# Reading a nanobody interface on CsrA

The surface this nanobody covers on the Bacillaceae translational regulator CsrA is made mostly of strands and loops. It takes in the strand at the very start of the chain, neighbouring strands from further along, and the tail.

Target sequence: MLIVGREIGQSVIIGDDIKVTVLQIQYKLKVDIDAPKNIRISYEKQITPRINQLKKRAQIIGETIAIGEDIKVTILQTESGLLRYAIDAPKEISIYREELINNRSLHKHNCLPTF

Starting nanobody (VHH): QVQLVESGGGLVQPGGSLRLSCAASGFDFSKFAMNWVRQPPGKGLEWVSGINGDGSRTTYADSVEGRFTIIRDNDKKMVYLQMTSLKTEDTAVYYCAKDADYADDAYDDPVGGSSEGQGTQVTVSS

Folding the sequences together gives this model.
């Protein structure tokens, strides 16, 4: 599991062409996943069965999203309301903050620690 | 390559104490922030605590602040979670996780996925 700190509207790139962003629309958080159409996206609810698990899609904090067969993303929220992406992927799958993937310069040091 | 091995969980009564350990290998440990994340039974993941690379800054979820302390030892490549005043709500599997918080995130090296340990079970029960 890799933790990536993001603000609302900032994106994480997973592999070559999967982009995950948390957006705020009308006081609700929405997970936006931009991926190739052949990639299945599903929500994993629980490890154990639940007989009354009818939850609204707008409650995304702590819920795991499966992207394809091998990638899992869980959106976490810290005490200050900052978002963390808990990403579970095979080690050969690259994970980038979006602002870094199109930047050829290795001298961009403007990112602050998420602490 | 990246390996994180959690240990130190167990069964404890409410009000008790435990110290969790995380042994890290396969990366430049002192350059990365580290986190504890937990999964209560039948629930999703919860962030618990974080510590920056040199250990000078720590953060805690409101639910654990004042009771839990995150500590790192960069010489031993270890992260600890000292837990006190444990509550039944603290029952979970606890995972340590590498944070992508690295000052030179502009490297072409990917912040790749990693294999995690299986976590360590903490059960707080009367």
């Amino acid at each position: 599991m890799l933790i990536v700190g993001r603000e609302i509207g900032q994106s994480v790139i997973i592999g070559d062409d999967i982009k995950v962003t948390v957006l705020q629309i009308q006081y609700k958080l929405k997970v936006d996943i931009d991926a190739p159409k052949n990639i299945r996206i599903s929500y994993e609810k629980q490890i154990t069965p639940r007989i009354n698990q009818l939850k609204k899609r707008a409650q995304i904090i702590g819920e795991t999203i499966a992207i394809g067969e091998d990638i899992k993303v869980t959106i976490l929220q810290t005490e200050s309301g900052l978002l963390r992406y808990a990403i579970d992927a095979p080690k050969e799958i690259s994970i980038y903050r979006e602002e870094l993937i199109n930047n050829r310069s290795l001298h961009k040091h403007n990112c602050l620690p998420t602490f | 390559q990246v390996q994180l091995v959690e240990s130190g969980g167990g069964l404890v009564q409410p009000g008790g104490s435990l110290r969790l350990s995380c042994a890290a290998s396969g990366f430049d440990f002192s350059k990365f922030a580290m986190n504890w994340v937990r999964q209560p039974p039948g629930k999703g993941l919860e962030w618990v605590s974080g510590i920056n690379g040199d250990g000078s800054r720590t953060t805690y979820a409101d639910s654990v602040e004042g009771r839990f302390t995150i500590i790192r030892d960069n010489d031993k490549k270890m992260v600890y979670l000292q837990m006190t005043s444990l509550k039944t709500e603290d029952t979970a599997v606890y995972y340590c996780a590498k944070d992508a918080d690295y000052a030179d995130d502009a490297y072409d090296d990917p912040v790749g996925g990693s294999s995690e340990g299986q976590g360590t079970q903490v059960t707080v029960s009367s």

Every structure and binding outcome here is computed, and none is measured in an experiment. Residues are numbered sequentially along each chain, without an antibody scheme, and belong to the binder unless labelled as the target's. Each design is compared with the current lead, initially the starting nanobody.

## D99Y + D104Y

Would D99Y + D104Y be a gain or a loss for binding?

Result: a large predicted loss.

D99 rests against target I3, while D104 only grazes target H109. With two tyrosines, the binder has no reliable pose. Crowding at position 99 is one possible cause.

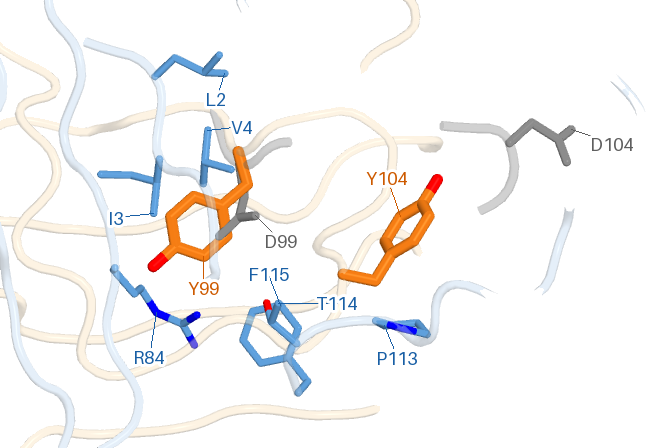
D99Y + D104Y overlaid on the earlier pose near target I3 and F115, with old side chains gray, new ones orange and target residues blue. Dashes in these pictures mark polar contacts in a single prediction; the description keeps to bonds found in a majority of the models.

## G50S + D99N

Does G50S + D99N favour or disfavour binding?

Result: it strongly disfavours predicted binding.

G50 has no lasting target contact, and asparagine keeps roughly the shape of D99 beside target I3, yet the pose becomes uncertain. Either the lost charge or the added serine side chain could be responsible.

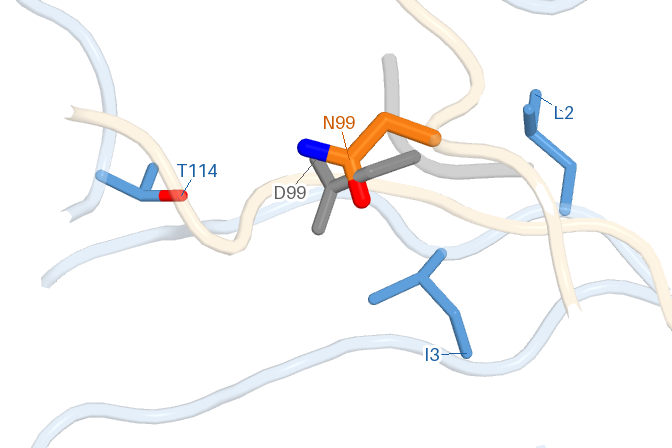
D99N overlaid near target L2, I3 and T114.

## D101L + V111M + G113F

Is there any binding benefit from D101L + V111M + G113F?

Result: none. It is a large predicted liability.

V111 touches target L2, and G113 makes a backbone hydrogen bond with target I93. D101 only brushes target R97. No dependable pose remains, perhaps because the larger side chains keep the backbones apart.

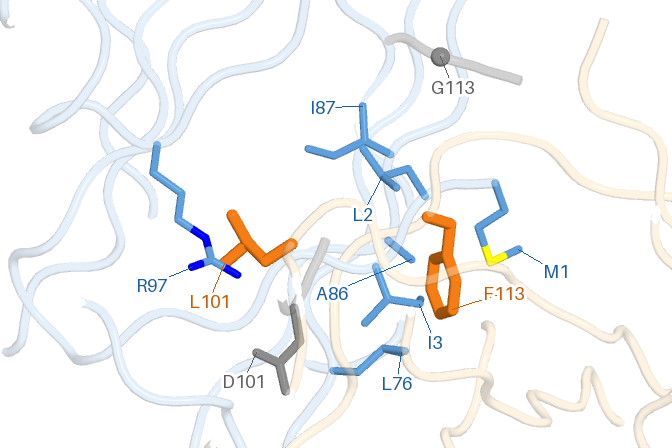
D101L and G113F overlaid near target L2, I87 and R97.

## D108F + S114A

What happens to binding with D108F + S114A?

Result: predicted binding decreases.

D108 skims target Y96, and S114 skims target M1, D88 and A89. The variant cannot be placed confidently, which such light contacts do not explain.

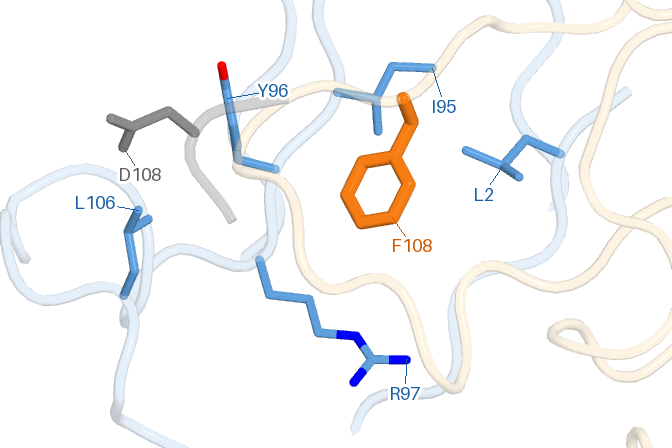
D108F overlaid near target I95, Y96 and R97.

## N52D + D109Y + G112T

What's the binding verdict on N52D + D109Y + G112T?

Result: unfavourable, with much weaker predicted binding.

N52 lies against target F115, while D109 and G112 hardly reach the target. A new charge beside that ring, or the loss of glycine's flexibility, may explain why no clear pose emerges.

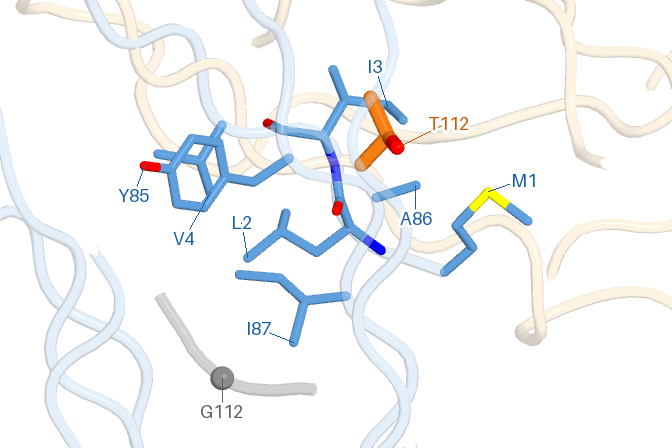
G112T overlaid near target L2, I3 and I87.

## D101Y + D108G

Would D101Y + D108G be a gain or a loss?

Result: a predicted gain, and this becomes the current lead.

Where D101 only brushed target R97, Y101 settles against target L112 and F115. An aromatic ring plausibly suits this hydrophobic tail, although its effect is not isolated. Position 108 still just skims target Y96. Elsewhere, D62 replaces W47 against target E79, and E116 no longer sits close to the like-charged target D88.

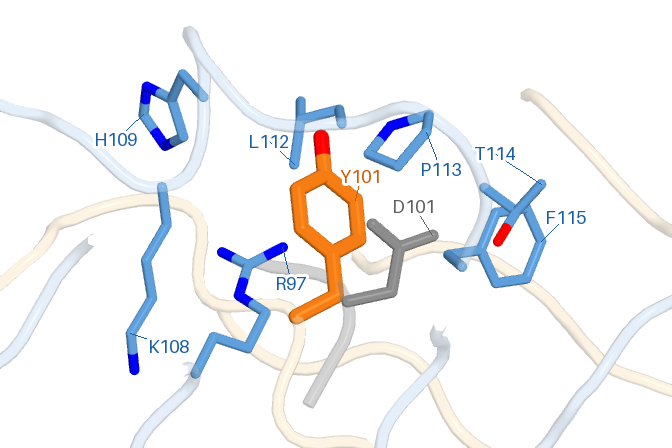
D101Y with target R97, L112 and F115.

## N52R + K98E

Does N52R + K98E favour or disfavour binding?

Result: it strongly disfavours modelled binding.

N52 contacts target F115, while K98 leans on target L2 and pairs its backbone with target I3. The variant has no reliable pose. Added bulk at 52 or reversed charge at 98 could disturb these contacts.

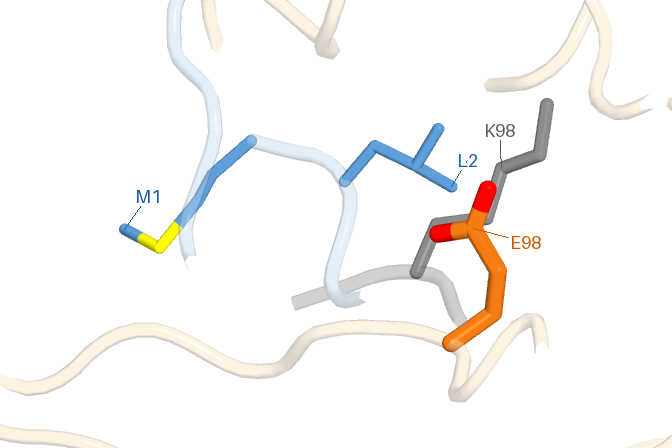
K98E with target M1 and L2.

## D105K + G108D + G112P

Any binding benefit from D105K + G108D + G112P?

Result: yes, a predicted benefit, and all three carry forward.

The restored D108 now forms a salt bridge with target R97, and P112 rests on target K91, which glycine only grazed. Position 105 trades contact with target K108 for a faint touch on target C111. V111 and G113 gain backbone bonds to target I95 and I93 respectively, and Y95 meets target M1. Proline may steady the loop for this pairing, but the three substitutions share the credit.

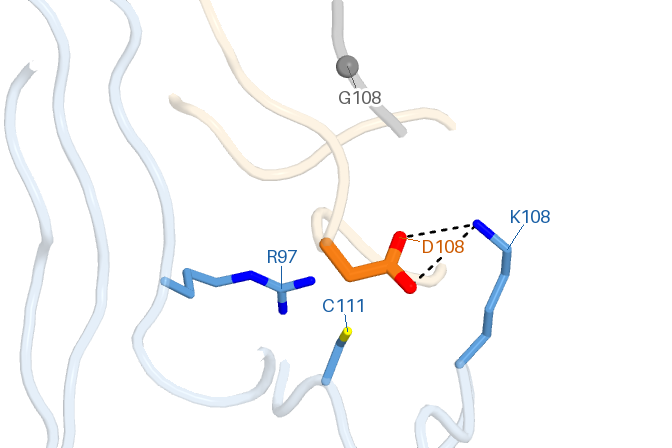
G108D near target R97, K108 and C111, with the old binder laid onto the new pose.

## Y101F + S114D

What happens to binding with Y101F + S114D?

Result: predicted binding falls sharply.

Y101 touches target F115, and S114 now makes backbone bonds with target M1 and A89. The pose turns uncertain, possibly because a carboxylate fits that close pairing poorly, though losing the tyrosine hydroxyl may also matter.

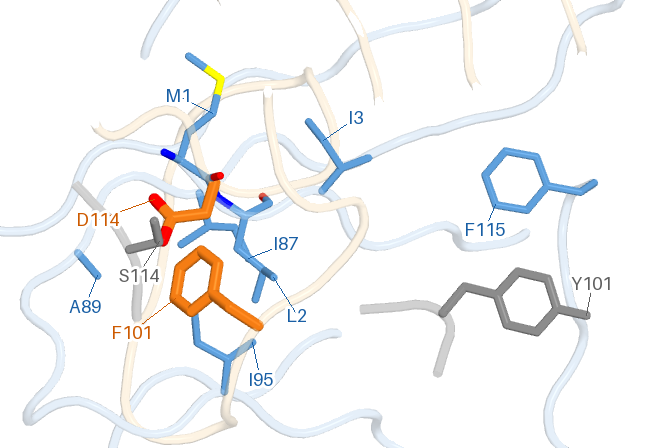
Y101F + S114D overlaid near target M1, A89 and F115.

## D99T + Y107F + S114T

What's the verdict on D99T + Y107F + S114T?

Result: unfavourable, with much weaker binding expected.

Y107 has no stable target contact, but D99 adjoins target I3 and S114 pairs with target M1 and A89. No convincing pose results. Threonine branches close to the backbone, which might crowd either site.

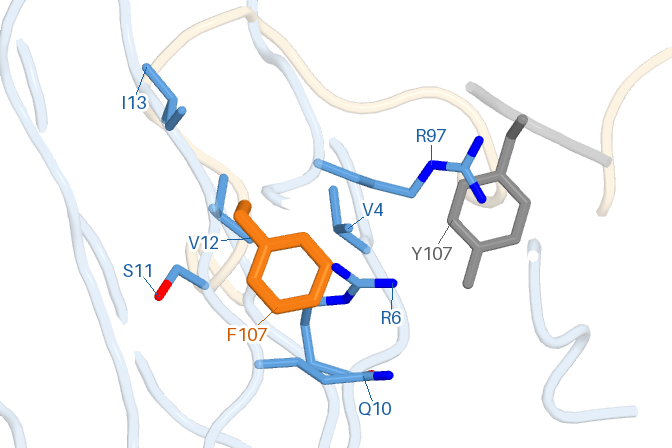
Y107F overlaid near target V4, V12 and R97.

## P110F + G113I

Would P110F + G113I be a gain or a loss?

Result: a large predicted loss.

P110 sits against target Y96, and G113 bonds to the backbone of target I93. Replacing both proline and glycine probably reshapes the loop, and the binder has no dependable placement.

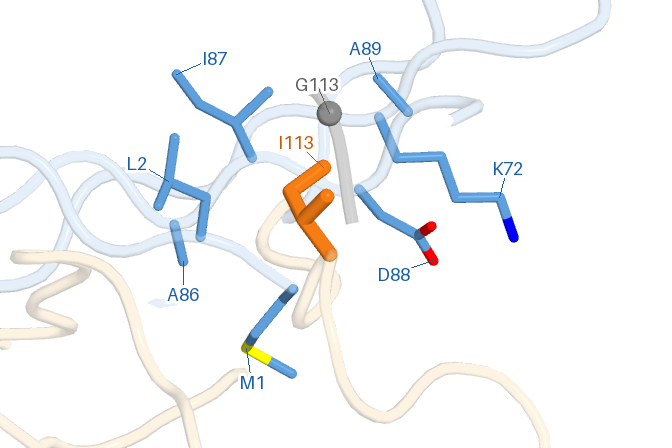
G113I overlaid near target M1, I87 and A89.

## A33T + D108R

Does A33T + D108R favour or disfavour binding?

Result: it strongly disfavours predicted binding.

T33 loses alanine's contact with target F115, and R108 loses the salt bridge to target R97, which it would likely repel. Neither finds a new partner. The backbone bond between L45 and target G62 also disappears.

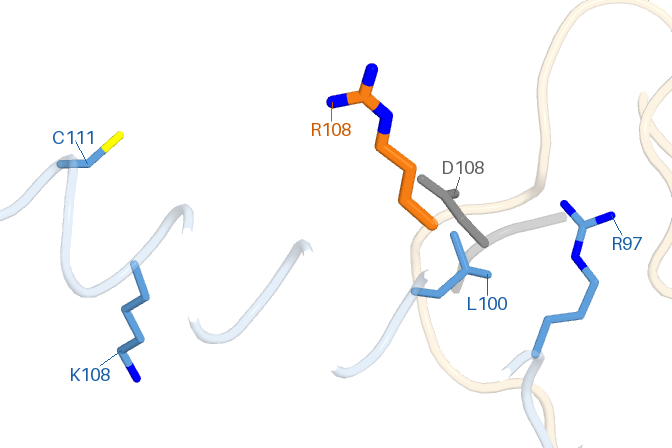
D108R with target R97, L100 and K108.

## A100W + D108A

Any binding benefit from A100W + D108A?

Result: none. The prediction is a major liability.

A100 pairs with the backbone of target I3 and touches target V4, where tryptophan may not fit. Alanine at 108 cannot form a salt bridge with target R97. The pose is left unresolved.

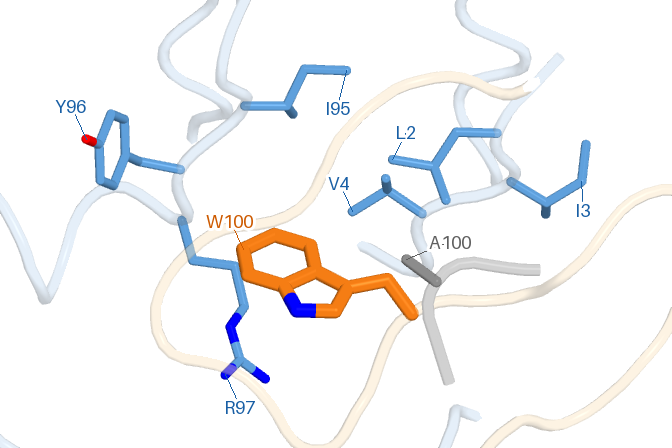
A100W with target I3, V4 and R97.

## K98A + Y107N

What happens to binding with K98A + Y107N?

Result: computed binding drops steeply.

A98 keeps the backbone bond to target I3 but loses contact with target L2, suggesting that lysine's long side chain supplies useful packing. Position 107 has no lasting contact before or after. V37 and S114 gain contacts with target M1, but V37 and W47 leave target L76, and W47 also leaves target R84.

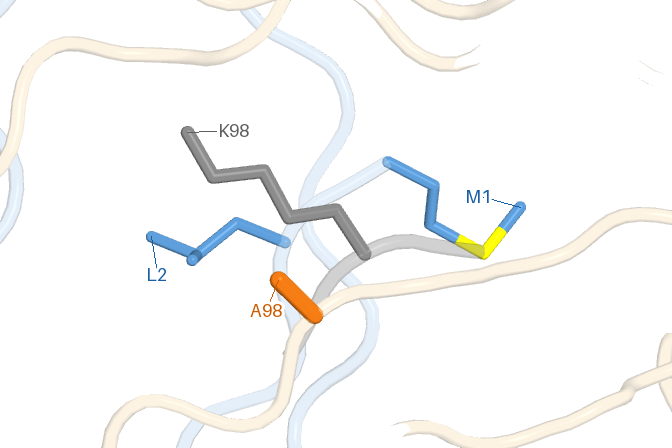
K98A with target M1 and L2.

## Y107W + P110M + S115I

What's the verdict on Y107W + P110M + S115I?

Result: unfavourable, with far weaker predicted binding.

In the current lead, Y107 is unengaged, P110 meets target Y96, and S115 pairs with the backbone of target M1. The variant lacks a trustworthy pose, perhaps through added bulk or the loss of proline's rigidity.

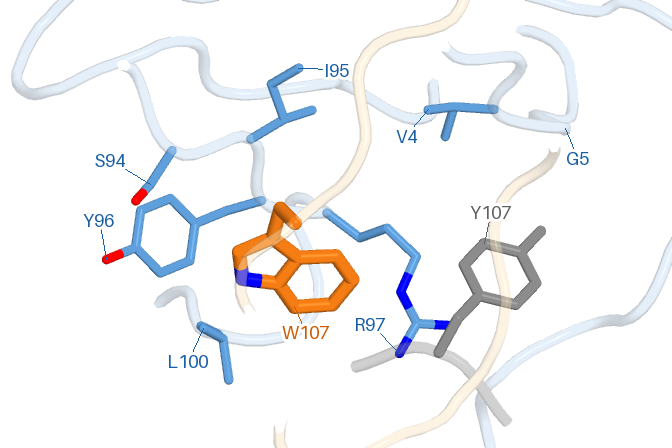
Y107W overlaid near target V4, Y96 and R97.

## N35L + G113Y

Would N35L + G113Y be a gain or a loss?

Result: a large modelled loss.

N35 touches target I3, and G113 bonds to target I93. As with phenylalanine and isoleucine at 113, no clear pose emerges. Space there seems limited, although each of these designs carries other substitutions.

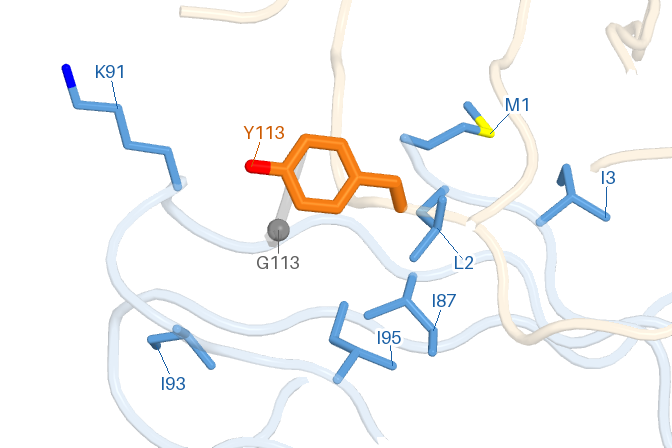
G113Y overlaid near target K91, I93 and I95.

## Y107F + S115R

Does Y107F + S115R favour or disfavour binding?

Result: it favours predicted binding and becomes the current lead.

Unlike the unengaged tyrosine, F107 nestles against target V4, I95, Y96 and R97, with a backbone hydrogen bond to the last. Dropping the hydroxyl may suit this largely hydrophobic patch.

R115 keeps the backbone bond to target M1. It adds salt bridges with target D70 and D88, a hydrogen bond to the backbone of target D70, and packing against target A89 and P90. Neither substitution is tested alone, and Y107F fares badly alongside D99T + S114T, so context appears to matter.

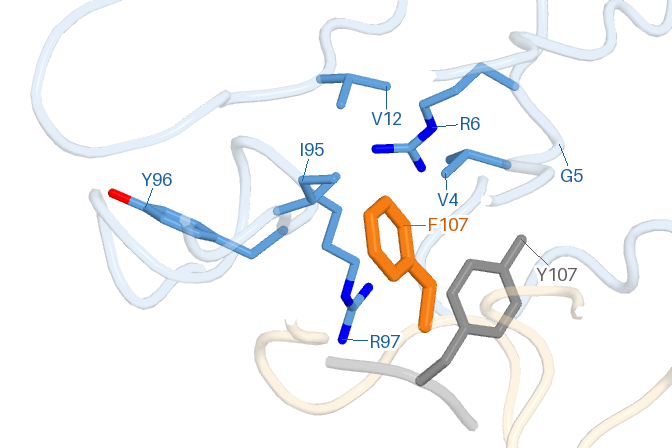
Y107F with target V4, I95, Y96 and R97.

## D99F + P110Y

Any binding benefit from D99F + P110Y?

Result: none. It is a severe predicted liability.

Large rings replace the compact residues touching target I3 and Y96, and the pose becomes unreliable. Every design altering either position ranks far lower, which suggests that both help shape the loop.

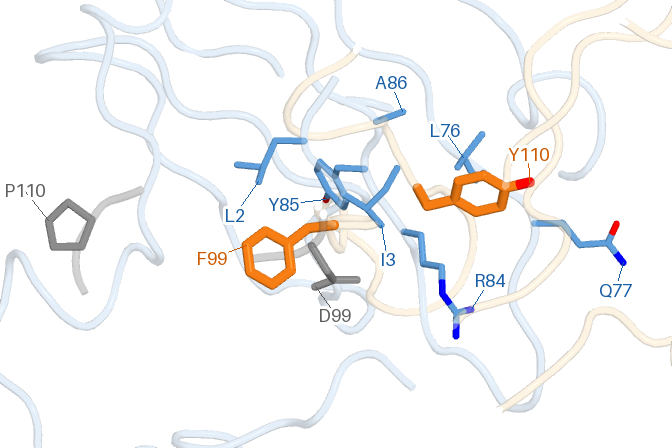
D99F + P110Y overlaid near target L2, I3 and L76.

## The resulting nanobody

The best design overall comes from the Y107F + S115R step and differs from the start by D101Y + D105K + Y107F + G112P + S115R. Its predicted binding is far better than the starting nanobody's, with moderate confidence in the modelled interface.

Final sequence: QVQLVESGGGLVQPGGSLRLSCAASGFDFSKFAMNWVRQPPGKGLEWVSGINGDGSRTTYADSVEGRFTIIRDNDKKMVYLQMTSLKTEDTAVYYCAKDAYYADKAFDDPVPGSREGQGTQVTVSS

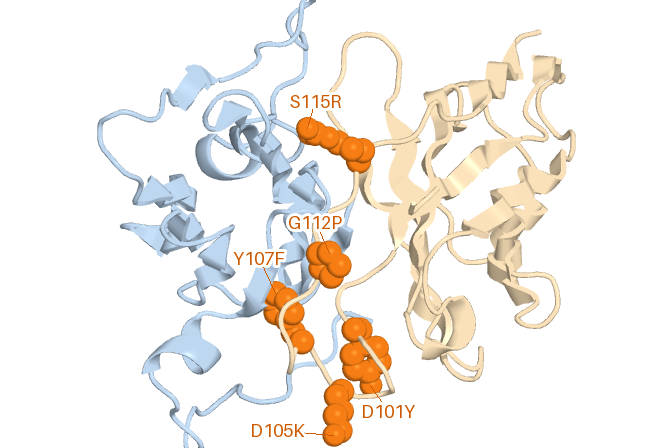
The whole final complex, with the target pale blue, the binder pale orange and side chains that differ from the start as orange spheres.

## What CsrA wants from a binder

The predictions favour a long CDR3 loop that pairs backbone to backbone with the target: K98 and A100 with target I3, V111 with target I95, G113 with target I93, S114 with target A89, and R115 with target M1. Outside that loop, hydrophobic V37, L45 and W47 cover target T74 and L76, while A33 and N52 help surround target F115.

The favoured side chains are phenylalanine at 107 for the hydrophobic patch, arginine at 115 for target D70 and D88, aspartate at 108 for target R97, and prolines at 110 and 112. Y101 and K105 arrive in improved designs but make no firm contact in the final model, so their roles are less clear.

The predictions also favour keeping K98, D99 and S114, and avoiding bulk at 100, 110 and 113 or positive charge at 108. Because the substitutions always come in groups, each of these single-position preferences is an inference.